Designing a minibinder against the MntA antitoxin

A leucine sits at the start of a helix on the target, a greasy side chain with an arginine and a lysine for near neighbors. The target is an MntA family adenylyltransferase from Sellimonas, the antitoxin of a type VII toxin-antitoxin system, and the binder is an 88-residue helical minibinder. All structures and binding effects here are computed, and none has been checked by experiment.

Target sequence: MCYTIDEIREKIEDTAQKYQIQQIILFGSYAKGTATEESDIDFVVHYGENCRGLKCIEFQLGLEDVLGKEVDVVNIKQVPHYLTRDILKEGLILYDVDRTRDEIDRRNHQVLQRYTEVTRAV

Starting binder: SRIARLLREFVRQLRKIAEALGVDFDEIVDKYNPEDKDELVELAYGAANVFRELMSKADDEDDEEKKEEALEIGEEASKLKEEILEEL

The predicted pose of the binder on its target:
Amino acid sequence: MCYTIDEIREKIEDTAQKYQIQQIILFGSYAKGTATEESDIDFVVHYGENCRGLKCIEFQLGLEDVLGKEVDVVNIKQVPHYLTRDILKEGLILYDVDRTRDEIDRRNHQVLQRYTEVTRAV
Amino acid sequence: SRIARLLREFVRQLRKIAEALGVDFDEIVDKYNPEDKDELVELAYGAANVFRELMSKADDEDDEEKKEEALEIGEEASKLKEEILEEL
Repeated sequence: MCYTIDEIREKIEDTAQKYQIQQIILFGSYAKGTATEESDIDFVVHYGENCRGLKCIEFQLGLEDVLGKEVDVVNIKQVPHYLTRDILKEGLILYDVDRTRDEIDRRNHQVLQRYTEVTRAV
Repeated sequence: SRIARLLREFVRQLRKIAEALGVDFDEIVDKYNPEDKDELVELAYGAANVFRELMSKADDEDDEEKKEEALEIGEEASKLKEEILEEL
């Protein structure tokens, strides 16, 4: 079974708090709604000032523990050029210490609305 | 990358060693965590230092069951360490 976006958000919250993460963005097939059981869960992470070095590795292991599968984590400061457009257009914010739930939901709605418009145009 | 994946598996084994010994993994990691460097080389050396301290604690462990479990996991961790260092 593939996790829903809400299930992923709920499962990762305590780990994000433990490691004082600034922001977690879901992207790739799970954000687009095209994931299969074989799909990895793709995250872009802004670690913040308190999660550095080996702690970032521990954070990724923590995500894998709570999700029960391997994850891909990309440091937002090291985003490859080929992923920049996807992240900026298609990512869903799952965790953000500087935004309220309402602000997050509004932004995610705009992203999800783009997926609906693309599907309808086809 | 392959080195990054090997390093994550190495750290996972180190955490298991700490659990087997009943020692505070986070405290040991804090000693060796590179402060201003995120390069894989520096992370690998930091993890290797954590490994060395955990193996020293295993050698000093009086509880035979804890010691044997830690040393068993340590054999797997040692292979990962060597593979990482060969690829640096």

That leucine is target L54. It follows the loop residues R52 and G53, and its helix continues through K55, the hydrophobic I57 and L61, and the acidic E58, E64 and D65. Mutations always refer to the binder, while every residue mentioned from number 50 upward belongs to the target. Each variant is built on the best design so far, the incumbent.

1. In binder helix 2, D26 forms a salt bridge with target K55 but lies near the like-charged E58, while V29 rests against L54. Is D26S with V29I a predicted gain or loss for binding? Seemingly a gain, and the variant becomes the incumbent. S26 hydrogen-bonds to both K55 and E58, and I29 reaches K55 as well as L54. Relief of charge repulsion and fuller packing may both contribute.

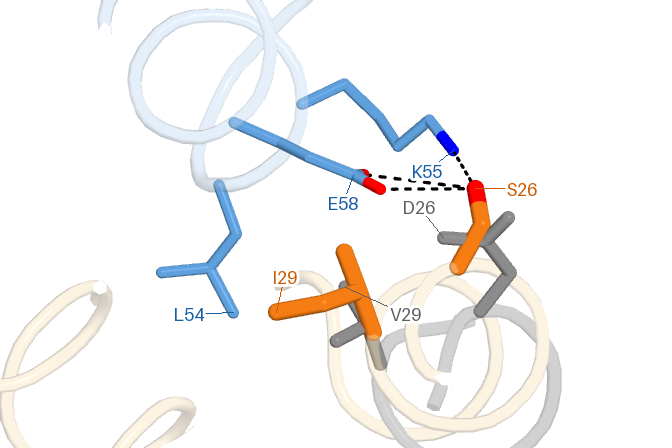
D26S and V29I beside target L54, K55 and E58, with old side chains in gray, new ones in orange and target residues in blue. Here and below, any dashes link polar atoms that lie close in one sampled model; some don't hold up in repeat predictions, and the text doesn't count them.

2. R15 in binder helix 1 pairs with target D65, and E35 in the binder's loop grazes R52. How does predicted affinity change with R15Y and E35W? It holds about steady, so the incumbent stays. Y15 hardly reaches D65, while W35 lies against N50 and K55 and hydrogen-bonds to R52 through its backbone. The added loop contacts may offset the lost salt bridge.

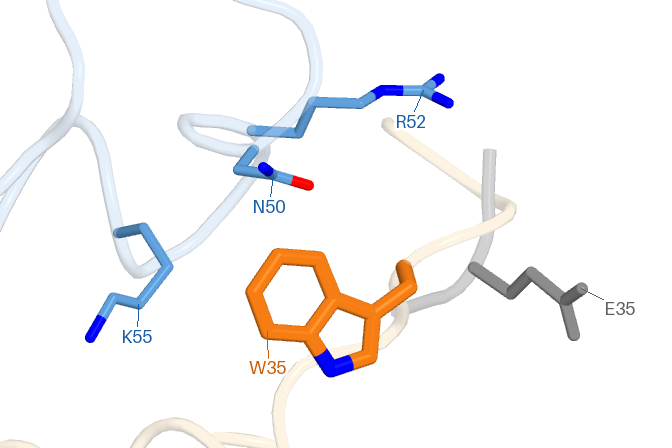
E35W with target N50, R52 and K55.

3. In binder helix 1, L7 contacts target I57, and R8 contacts I57 and Q60. If we make L7F and R8E, do we lose predicted affinity? Yes, it falls sharply. The variant cannot be placed reliably on the target, so its contacts offer no explanation. A bulkier ring might crowd I57, and a new negative charge might be unwelcome near the target's acids.

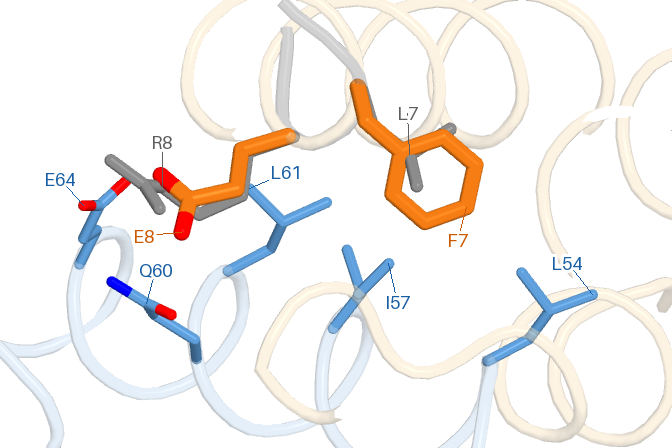
L7F and R8E overlaid on the earlier design's pose, near target I57, Q60, L61 and E64.

4. Binder R15 bridges to target D65, and A47 in helix 3 just brushes L54. Where is the variant with R15L and A47I predicted to land relative to the incumbent? Far below it. L15 finds no lasting contact, I47 still only brushes L54, and binder L7 comes away from I57. It appears that a charge pair is given up with no packing in return.

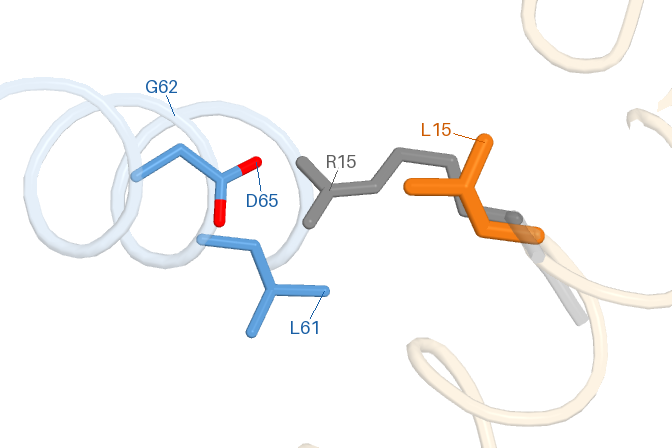
R15L with target L61, G62 and D65.

5. On binder helix 1, R12 lies against target L61 and pairs with E64, while R15 pairs with D65. Would you expect R12N with R15M to be a gain or a loss? The prediction is a loss. N12 and M15 both touch L61, but neither can form a salt bridge. Contact with the leucine probably cannot replace positive charge facing these two acids.

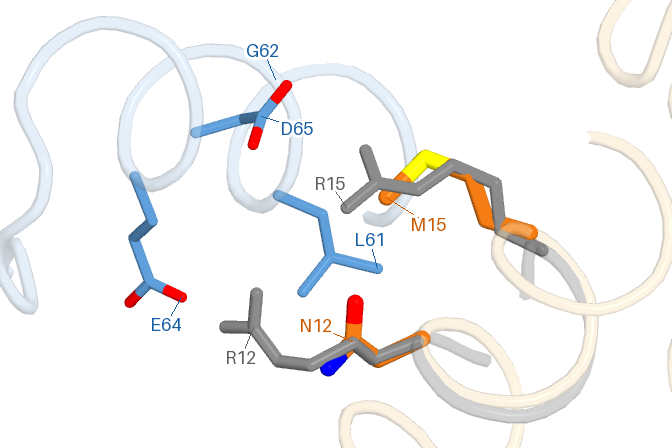
R12N and R15M with target L61, G62, E64 and D65.

6. F25 in binder helix 2 leans on target E58, and loop residue E35 skims R52. What do F25L and E35D do to predicted affinity? It falls. L25 scarcely reaches E58, although binder I29 now touches that residue and the backbone of D35 hydrogen-bonds to R52. Losing the broad aromatic surface is a plausible cause, but the loop mutation could also be responsible.

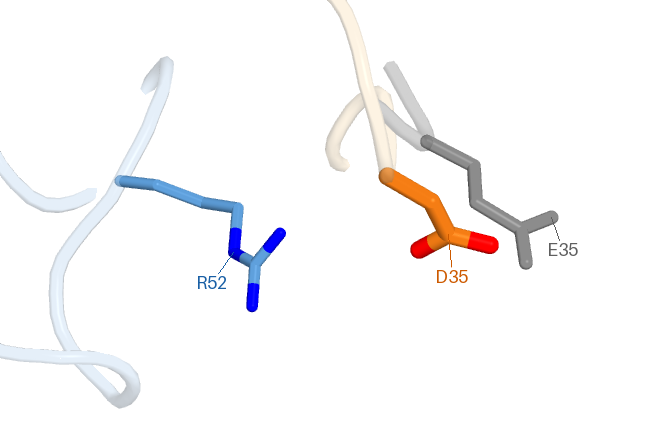
E35D beside target R52.

7. Binder R12 engages target L61 and E64, while D30 in helix 2 sits against K55 in a salt bridge. Do R12Q and D30I cost us predicted affinity? Yes, a great deal. Q12 keeps only the L61 contact, and I30 has no stable partner. Binder R8 picks up a salt bridge to E64, apparently too little to make up for the charge pairs removed on both helices.

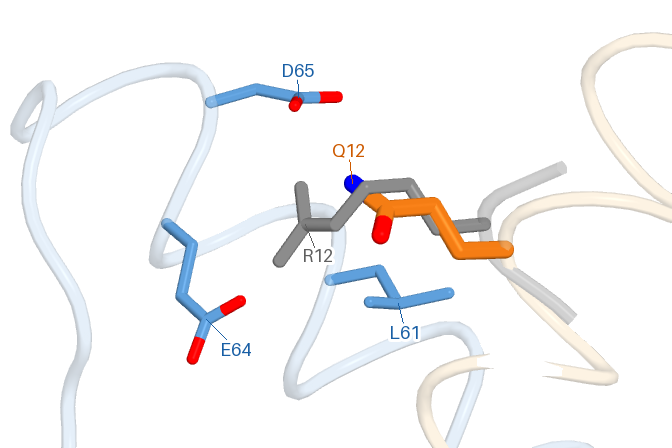
R12Q with target L61, E64 and D65.

8. Y32 in binder helix 2 makes glancing contact with target L54, as loop residue D36 does with R52. Where do the predictions put Y32R with D36L against the incumbent? Far below it. No dependable bound arrangement emerges, so the cause is unclear. The original residues may help shape the binder's loop despite doing little at the interface.

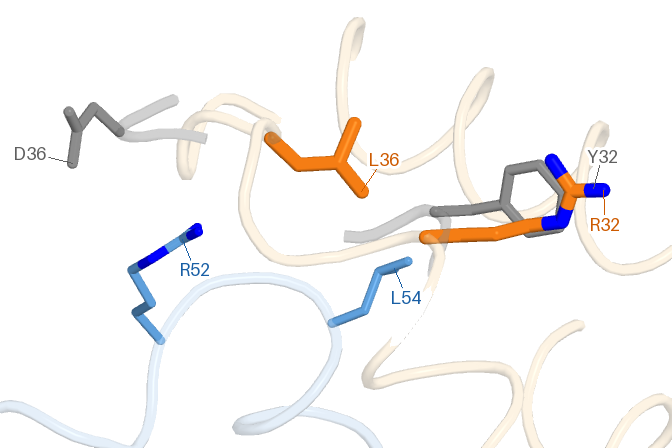
Y32R and D36L overlaid on the earlier design's pose, with target R52 and L54.

9. Binder Y32 grazes target L54. Next to it, loop residue N33 hydrogen-bonds to the backbone of R52 and L54 and nestles against G53 and L54. Is Y32Q with N33M a gain or a loss for modeled binding? Seemingly a large loss. Q32 has no steady partner, M33 touches only L54, and binder P34 leaves L54, though I29 gains contact with E58. Methionine cannot reproduce the hydrogen bonds of asparagine's amide, which likely matters here.

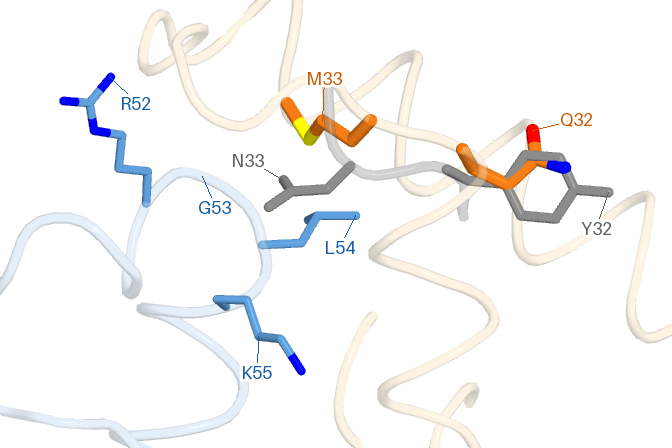
Y32Q and N33M with target R52, G53, L54 and K55.

10. Binder D30 pairs with target K55, while loop residue P34 rests on L54 and makes a backbone hydrogen bond to R52. How does predicted affinity respond to D30Y and P34K? It falls. Neither new residue holds a contact with the target, and binder I29 loses touch with K55. Both the missing charge pair and a loop loosened by removing proline could be to blame.

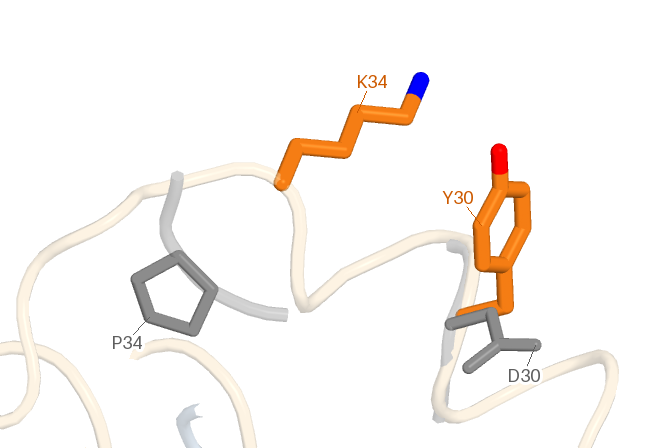
D30Y and P34K, with the old binder laid onto the new pose and no target residue near enough to draw.

11. Binder R15 pairs with target D65, and S26 hydrogen-bonds to K55 and E58. If we make R15L and S26M, is affinity expected to drop? Yes, steeply. L15 again lacks a stable contact, and M26 lies against target Y19 instead of the serine's partners. Hydrophobic side chains seem a poor exchange for these polar interactions, though the two effects cannot be separated.

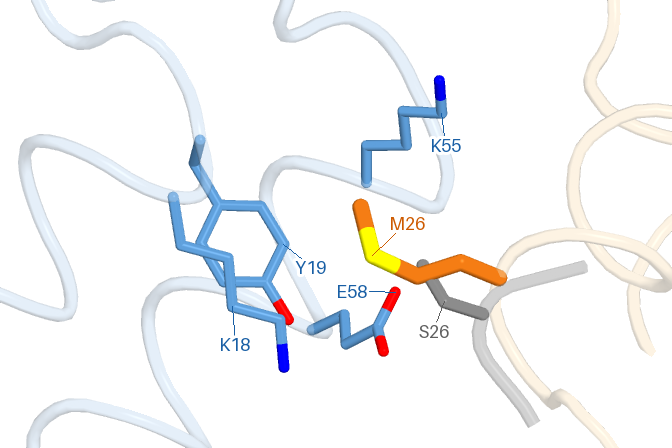
S26M with target K18, Y19, K55 and E58.

12. Binder I29 covers target L54 and K55, while R15 holds D65. Where does the variant with R15V and I29N stand in predicted binding? Far below the incumbent. There is no trustworthy model of this complex to inspect. Chemistry suggests two penalties: valine cannot pair with an acid, and asparagine puts a polar group where the target presents a leucine.

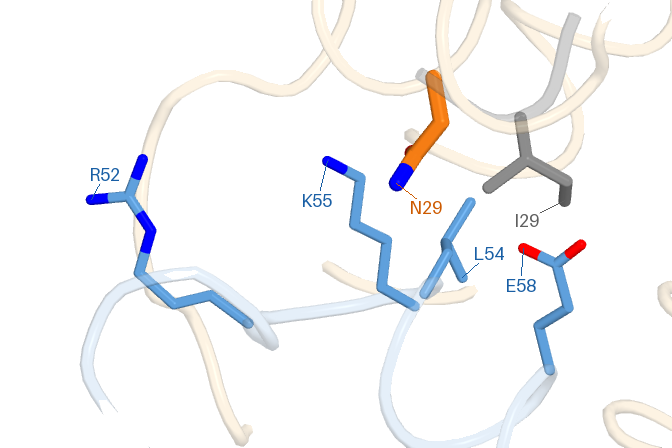
I29N with target R52, L54, K55 and E58.

13. Binder R15 forms its salt bridge with target D65, whereas Y45 in helix 3 has no regular contact with the target. Would you call R15K with Y45R a gain or a loss? It is a predicted gain, and both mutations carry forward. K15 preserves the salt bridge, and R45 remains without a steady partner. The contacts do not explain the improvement, though added positive charge might suit this acidic site from a distance.

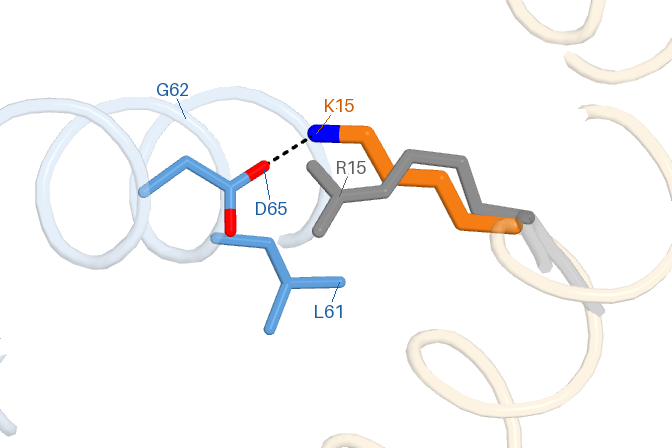
R15K with target L61, G62 and D65.

14. In binder helix 1, R8 lies along target I57 and Q60, and V11 touches I57 and L61. What happens to predicted affinity with R8I and V11M? It rises, making this variant the incumbent. I8 only skims I57, Q60 and L61, while M11 spans L54 and I57. Binder K15 gains contact with L61, and D30 stops packing against K55 but keeps its salt bridge. Flexible methionine may fit the hydrophobic strip better, although R8I could share the credit.

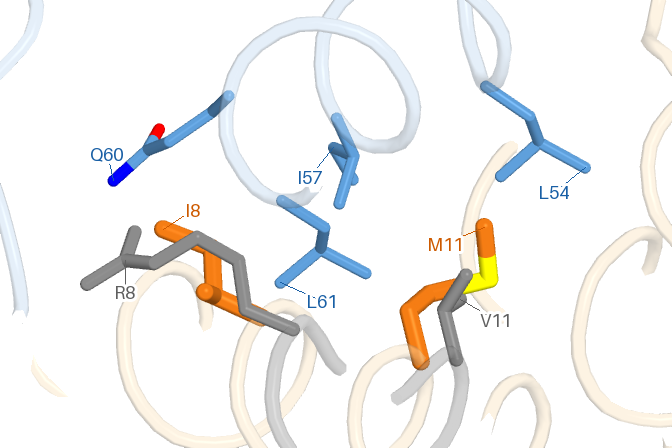
R8I and V11M with target L54, I57, Q60 and L61.

15. Binder I29 sits against target L54 and K55, and D30 pairs with K55. Do we give up predicted affinity with I29G and D30E? Yes, it falls. G29 makes only faint contact with L54 and E58, and E30 hardly meets K55 despite keeping the negative charge. Glycine removes packing surface and may weaken the helix, while the longer acid may be poorly positioned.

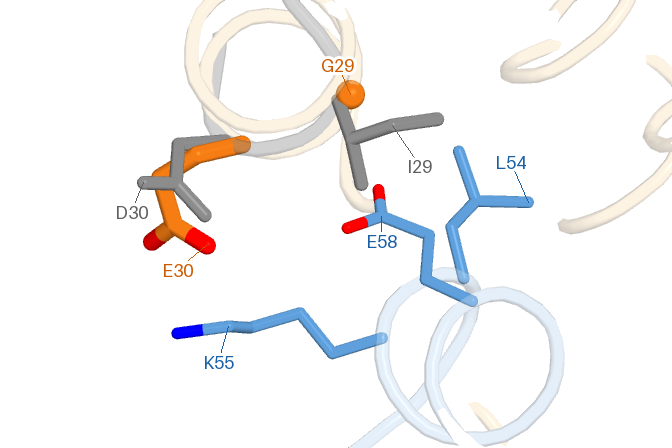
I29G and D30E with target L54, K55 and E58.

16. Binder F25 rests on target E58, and N33 hydrogen-bonds to the backbone on either side of G53. Where is F25K with N33Y predicted to land? Far below the incumbent. K25 forms a salt bridge with E58, and Y33 still touches G53 and L54 but lacks the hydrogen bonds. Elsewhere in the binder, K15 leaves L61, S26 loses its bond to E58, and I29 shifts from K55 to E58. Together with the N33M variant, this suggests asparagine matters, though neither variant changes it alone.

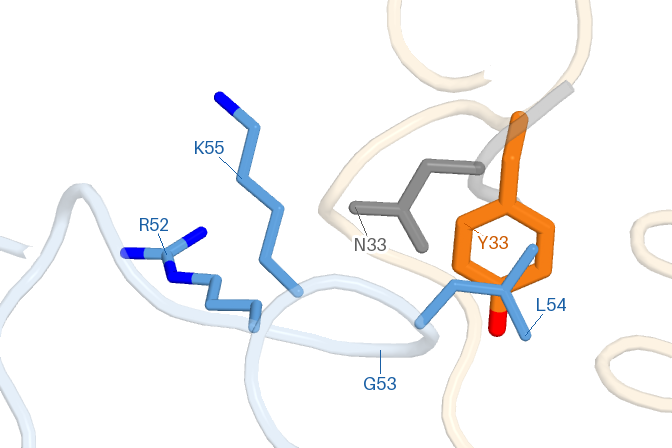
N33Y with target R52, G53, L54 and K55.

17. Binder I29 contacts target L54 and K55, while A47 lightly meets L54 from helix 3. Is I29W with A47N a gain or a loss in the predictions? Seemingly a heavy loss. The binder's placement becomes uncertain, leaving no contacts to interpret. Tryptophan may be too large for the space beside L54, and asparagine too polar.

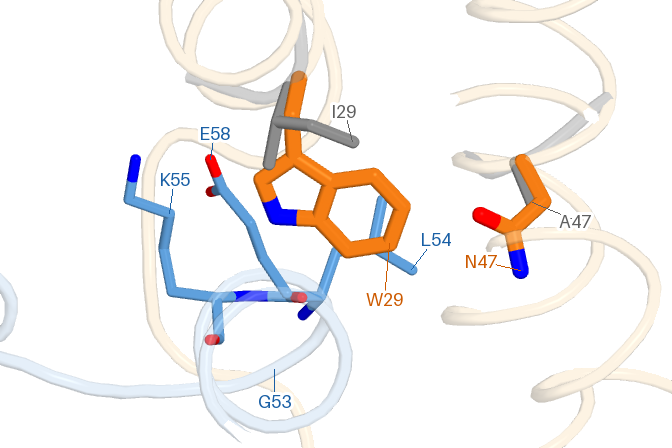
I29W and A47N overlaid on the earlier design's pose, with target G53, L54, K55 and E58.

18. Binder R12 now lies against target L61 and E70 and forms salt bridges with E64 and E70. Loop residue K37 has no consistent target contact. How does predicted affinity move with R12E and K37R? It falls, and the incumbent stays. E12 retains only L61, R37 finds no partner, and binder I29 adds contact with E58. Reversing a charge that faces two glutamates is the likeliest explanation.

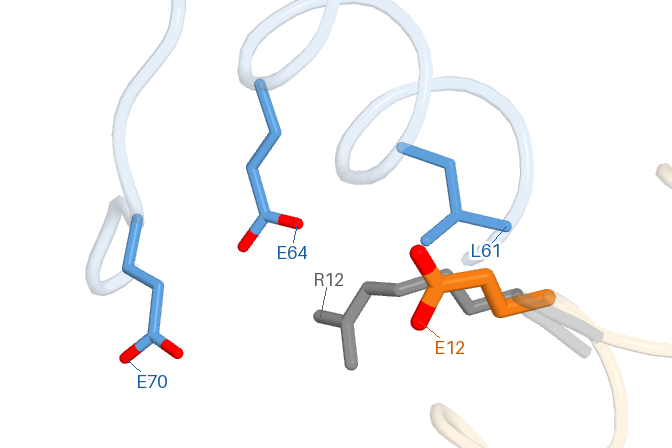
R12E with target L61, E64 and E70.

The best design overall is variant 14, which carries R8I, V11M, R15K, D26S, V29I and Y45R. It is predicted to bind far better than the starting binder, and its interface is modeled with confidence.

Final binder: SRIARLLIEFMRQLKKIAEALGVDFSEIIDKYNPEDKDELVELARGAANVFRELMSKADDEDDEEKKEEALEIGEEASKLKEEILEEL

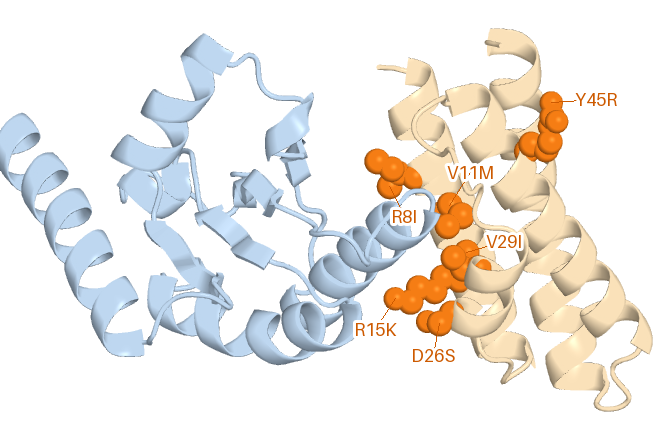
The whole final complex, with the target in pale blue, the binder in pale orange and side chains that differ from the start as orange spheres.

The predictions favor a binder that covers the target's hydrophobic strip and complements the charges around it. Binder L7, M11, I29, P34 and L43 supply nonpolar surface for target L54 and I57. Helix 1 does best with positive side chains at 12 and 15: R12 for target E64 and E70, and K15 for D65, with both also touching L61. On helix 2, the favored set is aromatic F25 and small, polar S26 facing target E58, plus acidic D30 for K55. In the loop, the small amide of N33 bonds to the target backbone at R52 and L54.

Because the mutations come in pairs, these preferences are inferences. The predictions argue against replacing binder N33, putting glycine, a polar residue or a bulky ring at 29, or removing the charges at 12 and 30. Losing the charge at 15 is tolerated only when tyrosine arrives together with E35W. Binder Y32 and D36 also deserve caution, since changing both is heavily disfavored even though they scarcely meet the target.